The binder covered a surface of the target built around a hydrophobic patch of isoleucine, methionine, phenylalanine and leucine, bordered by glutamates and exposed loop backbone. The target was small ribosomal subunit protein uS19 from the DPANN group of archaea, and the binder was a 93-residue minibinder that met it mainly through β-strands.

Target sequence: MAKKKFNYQGKTVEELKALSRKEYMDLLPSRIRRSLRRGLSDQQKNLLANIKKAQESGSDKPVRTHVRDMPILPEMIGAKVSIYSGKEFSPPIEIKPEMLGCYLGEFMLTRKPIKHSSPGVGATRSSLFVPVR

Starting binder sequence: SDDDEERVRVEPEVRRDGEEVYVLMLVRFTRHQLRIVIIDEKGEVYVYSELLESRRDRREAAREIRRLLRLIENDPDLRRQYRRLLRILRRLQ

A model of the two together, with the target as the first chain:
């Protein structure tokens, strides 16, 4: 069965990334929308600036951050981010469109991964676990 | 659209052959969309999303959720680690 293209509130990834902050704010969950109306903190603004610089330079180097309370915004899609757990920075993760409406800290790995003997949970051929590259 | 989201964060610790495995799974389910994000021990991100525009779409999402439930339930270690996720997924049936 052909998989439908990603869609968030009726918009494609390309459409979402073209929106201004005022425009996409209405598409995000109410708690995030309220936070954005109050304004981003200096740490959150700095994180966005660093992500923008990395994307503009074409750098594949991940952006390291401590800012767990950063909402995932459309302009962050495609960024590679490594999140500080209090002990170490996580392996870099790529921000996917499916993460919109979450906070960055929700993807913070808090336990050390070990080798999985079977990739069945995360790599099954079922439509639930298709890798996105 | 936004305050009805069901979120489940699962950070399992699996001990097989003396090794621990960490897989973060986040499930977000709204009236109009199912989204699943899985992050493995290397930071690789696997995503799934389904627009729930019709009864057929919702049935297909439910079927895929049931397949995930069976996978977890058939392994005692996974059952223990994903106990909260199982409770959530059963309610979505």
């Amino acid at each position: 069965m052909a998989k439908k293209k990603f869609n968030y509130q009726g918009k494609t990834v390309e459409e979402l990334k073209a929106l201004s902050r005022k425009e996409y704010m209405d598409l995000l969950p109410s708690r995030i929308r309220r936070s954005l109306r109050r304004g981003l903190s200096d740490q959150q603004k700095n994180l966005l600036a660093n992500i923008k610089k990395a994307q503009e330079s074409g750098s594949d180097k991940p952006v390291r951050t401590h800012v767990r309370d950063m909402p995932i915004l459309p302009e962050m899609i495609g960024a590679k981010v490594s999140i500080y757990s209090g002990k170490e920075f996580s392996p870099p993760i790529e921000i996917k469109p499916e993460m919109l409406g979450c906070y960055l800290g929700e993807f913070m790995l808090t336990r050390k991964p070990i080798k999985h003997s079977s990739p069945g949970v995360g790599a099954t051929r079922s439509s639930l676990f298709v890798p996105v590259r | 659209s936004d305050d009805d989201e069901e979120r489940v964060r699962v950070e399992p610790e699996v001990r097989r052959d003396g090794e621990e495995v960490y897989v973060l799974m986040l499930v977000r389910f709204t009236r109009h969309q199912l989204r699943i994000v899985i992050i493995d021990e290397k930071g690789e991100v696997y995503v799934y999303s389904e627009l729930l525009e019709s009864r057929r779409d919702r049935r297909e999402a439910a079927r895929e959720i049931r397949r995930l439930l069976r996978l977890i339930e058939n392994d005692p270690d996974l059952r223990r680690q994903y106990r909260r996720l199982l409770r959530i997924l059963r309610r979505l049936q």

All structures, and every gain, loss or preservation of binding, were computed rather than measured. Each design was made from the current lead and compared with it, beginning with the starting binder.

In silico, the V37→A variant's affinity declined sharply relative to the current lead. Binder V37, on strand 4, had rested against target E98, M99 and F107, whereas the alanine variant could not be placed reliably. Removing two methyl groups probably left a gap over the hydrophobic patch.

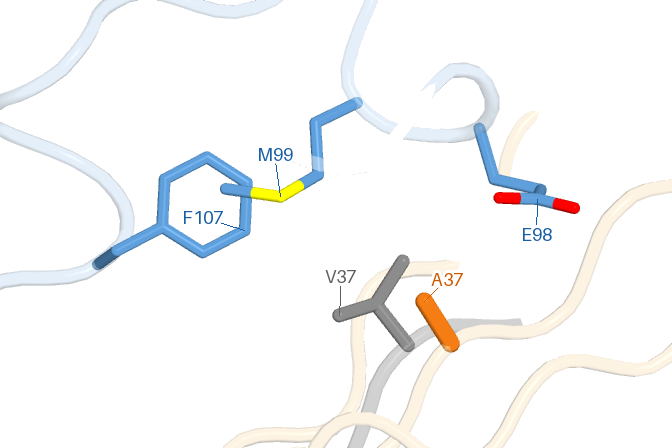
V37→A beside target E98, M99 and F107, with the old side chain in gray, the new one in orange and target residues in blue. In every panel, a dashed line is a polar contact in that particular model; the text goes by what most predictions agree on, which may be fewer bonds.

R9→Y meant a probable severe impairment of binding. From strand 1, binder R9 had lain against target E106 and hydrogen-bonded to the backbone of E106 and M108. No dependable complex emerged with tyrosine, whose rigid ring and lone hydroxyl presumably could not replace a flexible side chain with several hydrogen-bond donors.

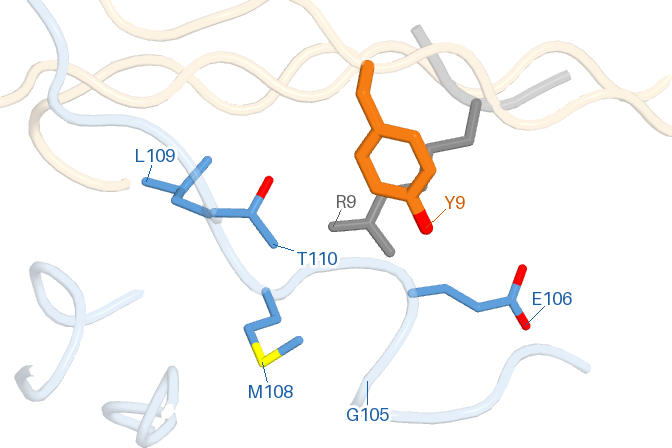
R9→Y, overlaid on the earlier pose, with target E106, M108 and L109.

Carrying E11→K, the binder was predicted to bind far worse than the current lead. Binder E11, in a loop, had hydrogen-bonded to target T110 and, through its own backbone, to target R111. The variant had no well-defined binding position. Lysine reverses the charge and cannot accept hydrogen bonds, which may have released this loop.

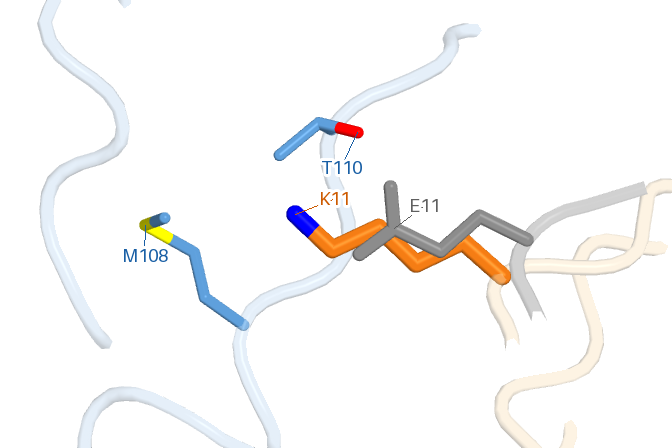
E11→K with target M108 and T110.

If E64→W were made, binding would probably be badly compromised. Binder E64, on helix 1, had leaned on target L128. The bulky indole may have crowded the target's C-terminal tail, although the variant's placement was too uncertain to show this.

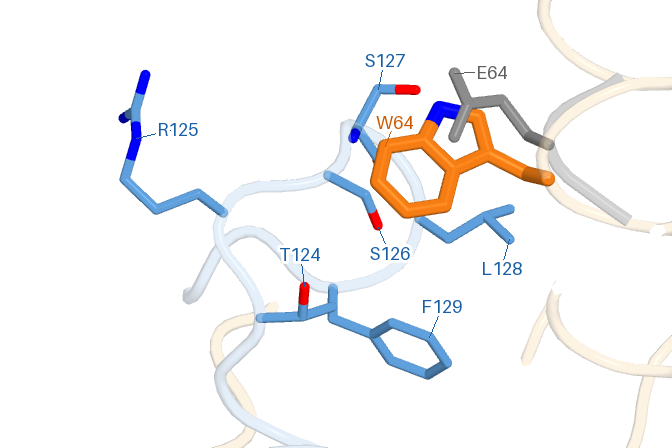
E64→W, overlaid on the earlier pose, with target residues T124 to F129.

Judged against the current lead, G43→T conferred greatly diminished binding in the model. Binder G43, on strand 5, had only grazed target P91, P92 and I93, and the variant yielded no trustworthy arrangement. A β-branched residue may have lacked room there, or disfavored a backbone shape that glycine allowed.

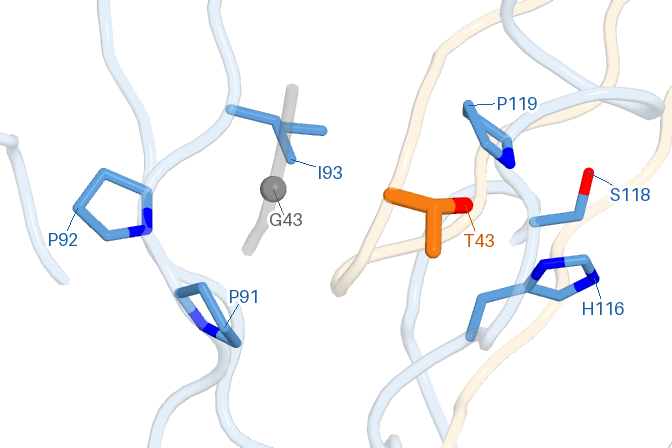
G43→T, overlaid on the earlier pose, with target P91, P92 and I93.

For predicted binding, the pairing of D57→M and I65→R was very harmful. Both sat on binder helix 1, where D57 had formed a salt bridge with target K4 and I65 had made no lasting contact. The variant could not be positioned with confidence. Methionine cannot form that bridge, and arginine may have disturbed the binder's own packing, but the two effects could not be separated.

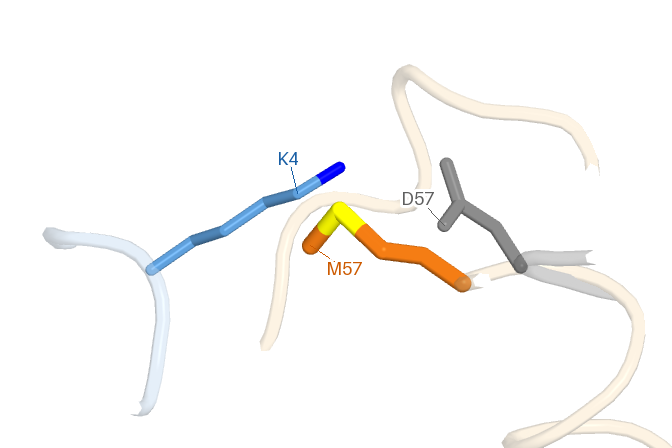
D57→M, overlaid on the earlier pose, with target K4.

In silico, the affinity of the design with E41→W and S49→H fell far below that of the current lead. Binder loop residue E41 had rested on target P113, while S49 on strand 5 had brushed target K3, F6 and E98. Both swaps introduced larger rings, so crowding was plausible, but no clear complex emerged and neither swap could be singled out.

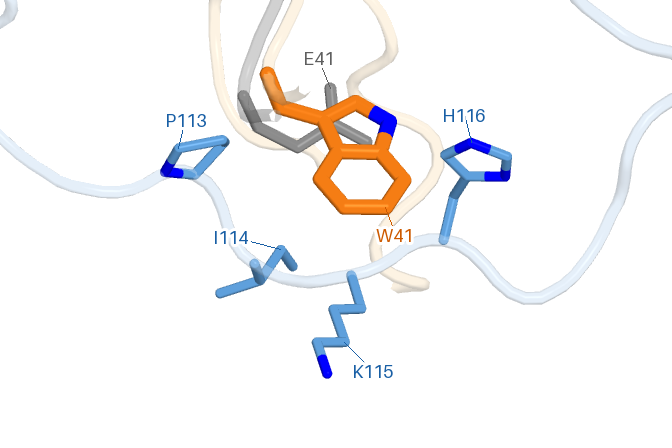
E41→W with target P113, I114, K115 and H116.

I39→V together with L51→Q brought a probable large improvement in binding. On binder strand 4, I39 had pressed against target I93, F107 and L109, which the smaller valine only skimmed. In a binder loop, L51 had lain against target N7, and glutamine now hydrogen-bonded to that residue's backbone. The binder shifted, losing the salt bridges from its D2 to target R33 and from its E53 to target K4. An amide may have suited the exposed backbone better than leucine, and valine may have let the sheet settle differently, but neither swap was tested alone. Both were carried forward in the new lead.

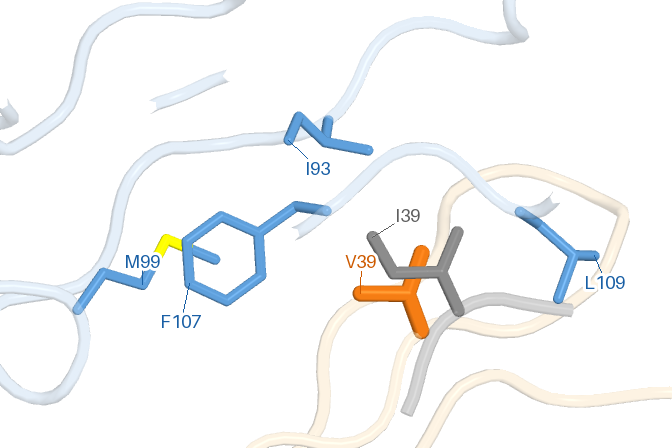
I39→V with target I93, M99, F107 and L109.

Carrying R9→Y on this new background, the binder was expected to bind much worse than the current lead. Binder R9 had kept its hydrogen bonds to the backbone of target E106 and M108, and tyrosine again left the complex unresolved. The repeated result suggested that those bonds mattered in both poses.

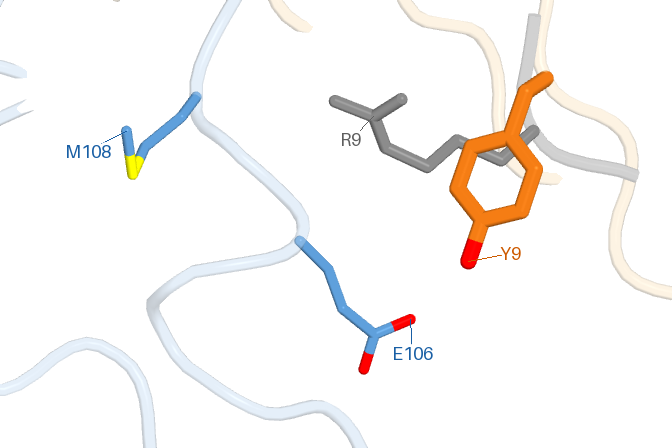
R9→Y, overlaid on the earlier pose, with target E106 and M108.

If V45→H and Q81→V were made together, binding would probably be severely weakened. Binder V45, on strand 5, had nestled among target I93, K96 and M99, while Q81 on helix 2 had no consistent contact with the target. The variant found no reliable position. A polar imidazole may have fitted the largely nonpolar site poorly, though an effect of Q81→V on the helix could not be excluded.

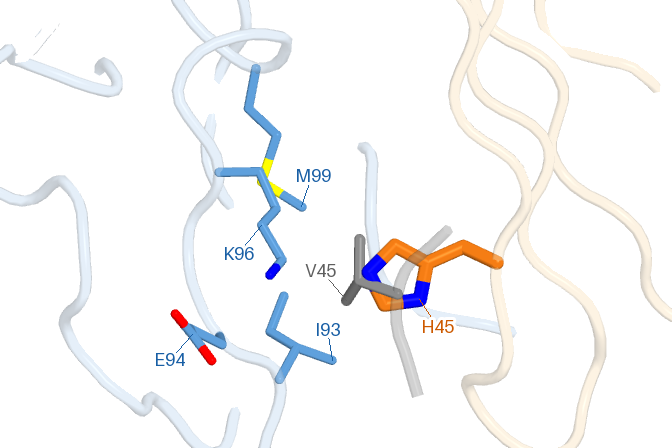
V45→H, overlaid on the earlier pose, with target I93, E94, K96 and M99.

Judged against the current lead, D2→M conferred no appreciable change in computed binding. Near the binder's N-terminus, D2 had made only glancing contact with target P29 and S30. The pose shifted, and methionine made equally faint contact with target Q9. Neither side chain appeared to contribute much, and the swap was not kept.

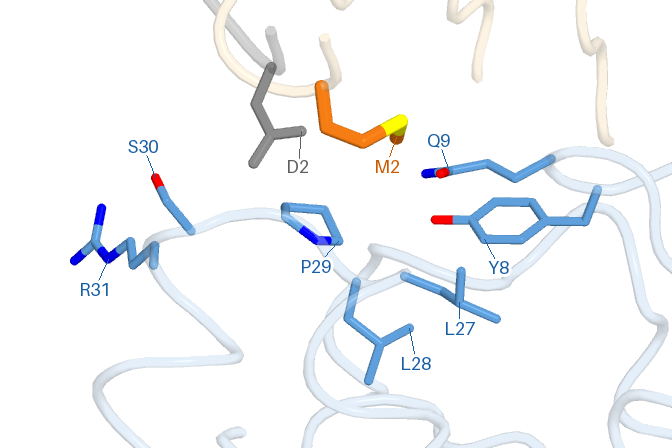
D2→M with target Q9, P29 and S30.

For modelled binding, E11→R combined with G43→P was highly damaging. Binder E11 had lain along target L109, T110 and R111, hydrogen-bonding to the T110 side chain and to the backbone of T110 and R111. Binder G43 had lightly touched target P91, P92 and I93. No credible complex was obtained. Arginine probably could not sustain the glutamate's bonds, and proline may have distorted strand 5, so either could have been responsible.

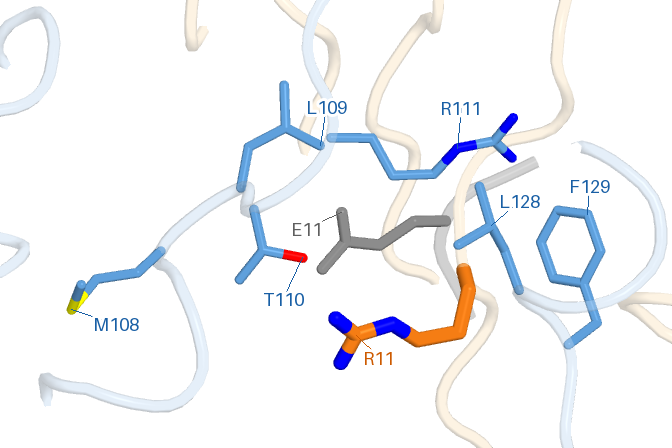
E11→R, overlaid on the earlier pose, with target L109, T110 and R111.

In silico, the V47→M variant's affinity dropped steeply relative to the current lead. Binder V47, on strand 5, had sat against target K96 and E98, and the variant's placement was uncertain. Compact, β-branched valine suits a strand, and the longer methionine may have found too little room against these residues.

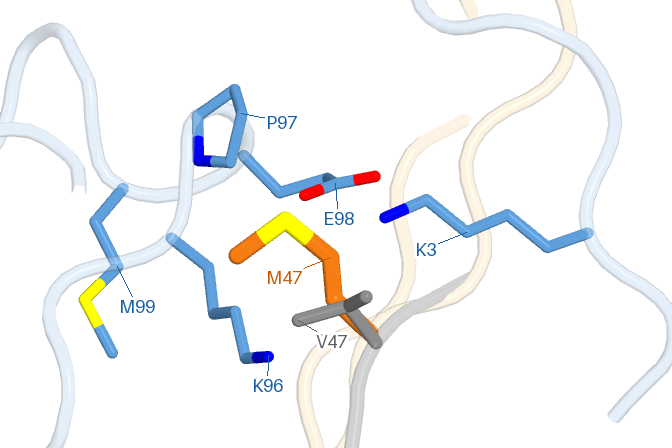
V47→M, overlaid on the earlier pose, with target K96, P97 and E98.

E11→H with E64→I amounted to a probable major impairment of binding. Binder E11 had held its hydrogen-bond network with target T110 and R111, whereas binder E64 no longer had any persistent contact. The variant gave no dependable pose. Disruption of the network seemed the likelier cause, but this design alone could not establish it.

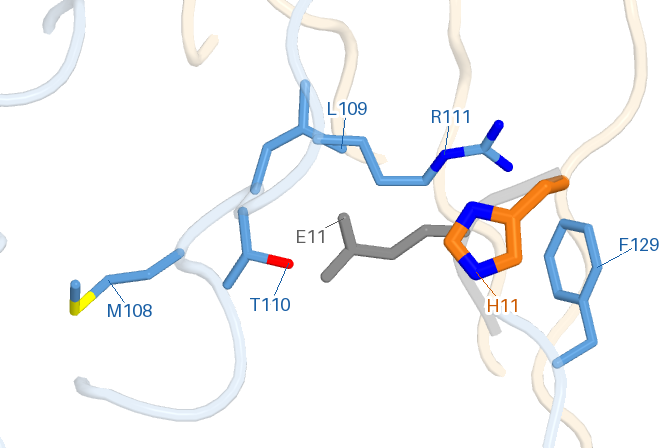
E11→H, overlaid on the earlier pose, with target L109, T110 and R111.

Carrying L26→K, the binder was predicted to bind far worse than the current lead. Binder L26, on strand 3, had rested on target F107. Lysine kept that contact and also reached target E106, forming a salt bridge. However, the binder moved, and its E11 lost contact with target L109 along with backbone-mediated hydrogen bonds to T110 and R111. The new ion pair apparently did not repay the disturbance of that loop, or the cost of placing a charge beside the hydrophobic patch.

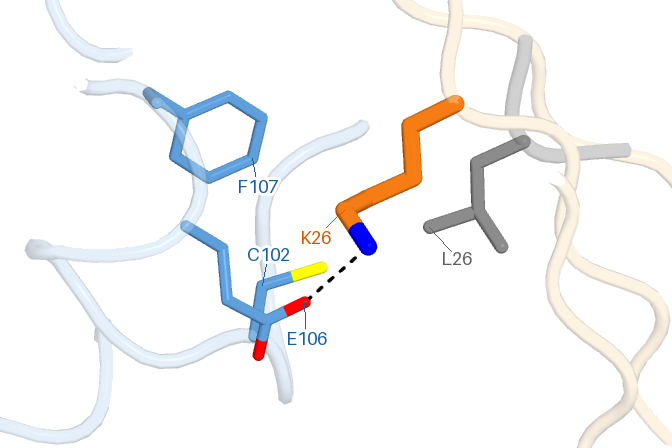
L26→K with target C102, E106 and F107.

If R16→V were made, binding would probably be greatly improved. Binder R16, on strand 2, had made no stable contact, whereas valine lay against R125 and L128 in the target's tail. As the pose adjusted, binder V39 closed onto target F107, and binder Q51 lost its hydrogen bond to the backbone of target N7. Valine may have offered the tail a nonpolar surface while removing a positive charge that repelled target R125. This design became the current lead.

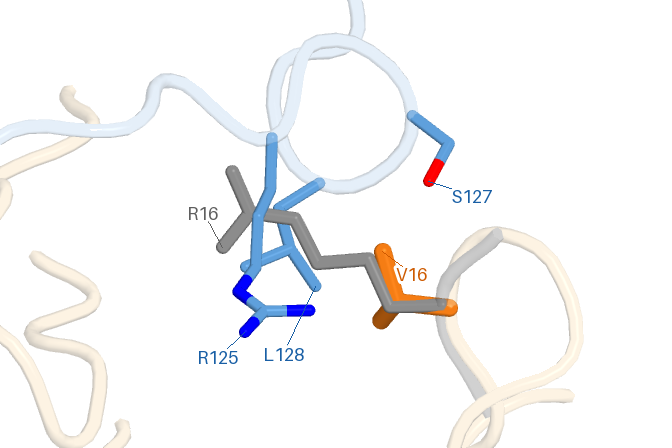
R16→V, with the old binder overlaid on the new pose, beside target R125, S127 and L128.

Judged against the current lead, E11→H alone conferred much weaker predicted binding. The glutamate's contacts with target L109, T110 and R111 gave way to a hydrogen bond from histidine to the backbone of target M108. The binder shifted and gained some contacts, including one between its D17 and target T124, but its L24 left target L109 and its V39 left target F107. Together with the lysine and arginine designs, this suggested that the carboxylate helped align the sheet over the hydrophobic patch.

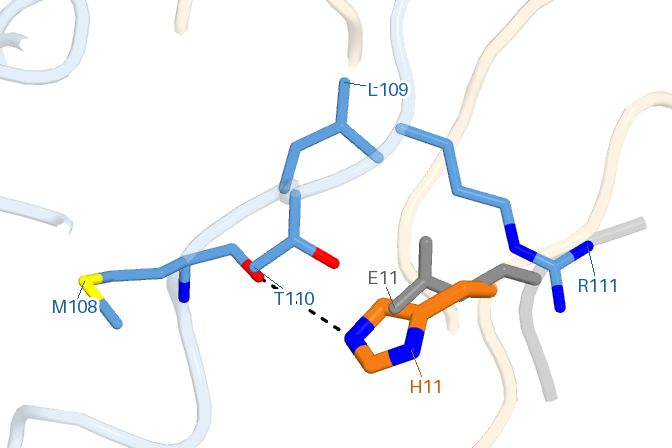
E11→H with target M108, L109, T110 and R111.

For computed binding, R28→M was beneficial. Binder R28, on strand 3, had hydrogen-bonded to the backbone of target E98 and L100 and lain against G101 and C102, of which methionine kept only the C102 contact. In the shifted pose, binder R7 gained a hydrogen bond to the backbone of target G101, binder Y22 gained one to target R111, and binder R35 met target F6. Binder D2 lost its bond to the backbone of target S30, and binder S49 parted from target E98. The local contacts did not explain the gain, which may have come from the overall reseating. The swap was kept.

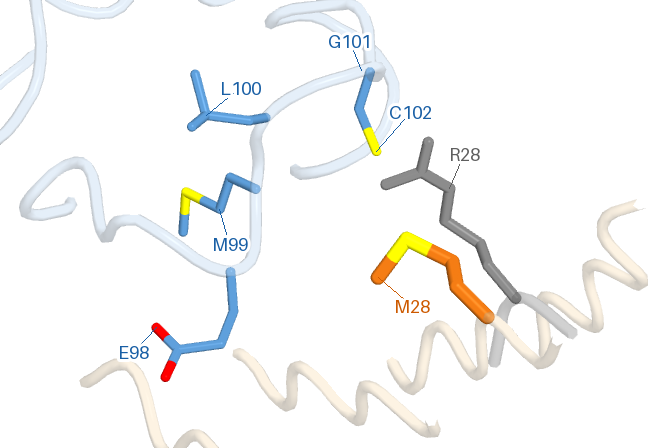
R28→M with target E98, L100, G101 and C102.

The best design overall carried R16→V, R28→M, I39→V and L51→Q, and was predicted to bind far better than the starting binder. In its confidently modelled interface, binder Q51 hydrogen-bonded to target N7. The target's tail lay across the binder, with target F129 against binder V14, V16, V23, I38, Y46 and L71.

Final binder sequence: SDDDEERVRVEPEVRVDGEEVYVLMLVMFTRHQLRIVIVDEKGEVYVYSEQLESRRDRREAAREIRRLLRLIENDPDLRRQYRRLLRILRRLQ

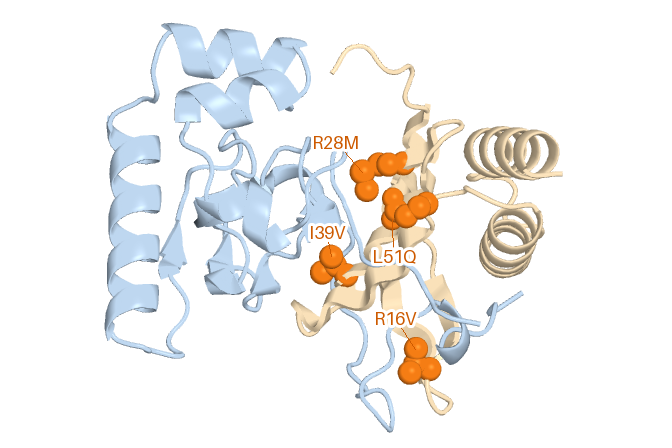
The whole final complex, with the target in pale blue, the binder in pale orange and the side chains that differ from the start as orange spheres.

Overall, the predictions favored a nonpolar sheet face over target I93, M99, F107 and L109, supplied by binder L24, L26, V37, V39 and V45, with a compact valine alongside at position 47. They also favored polar groups matched to the target's exposed loop: arginine at binder position 9 for the backbone of target E106 and M108, and glutamate at position 11 for target T110 and R111. Uncharged side chains were preferred to arginine at binder positions 16 and 28, with valine facing the target's tail and methionine facing target C102. Valine at 39 and glutamine at 51 were supported only as a pair, and position 2 accepted either aspartate or methionine.

The predictions argued against shrinking binder V37, lengthening V47, placing lysine at 26 or tyrosine at 9, and replacing E11 with lysine or histidine. Threonine at 43 and tryptophan at 64 were likewise disfavored. Keeping the sheet seated and the hydrogen bonds of binder R9 and E11 intact appeared to matter more for predicted binding than adding or preserving salt bridges around them.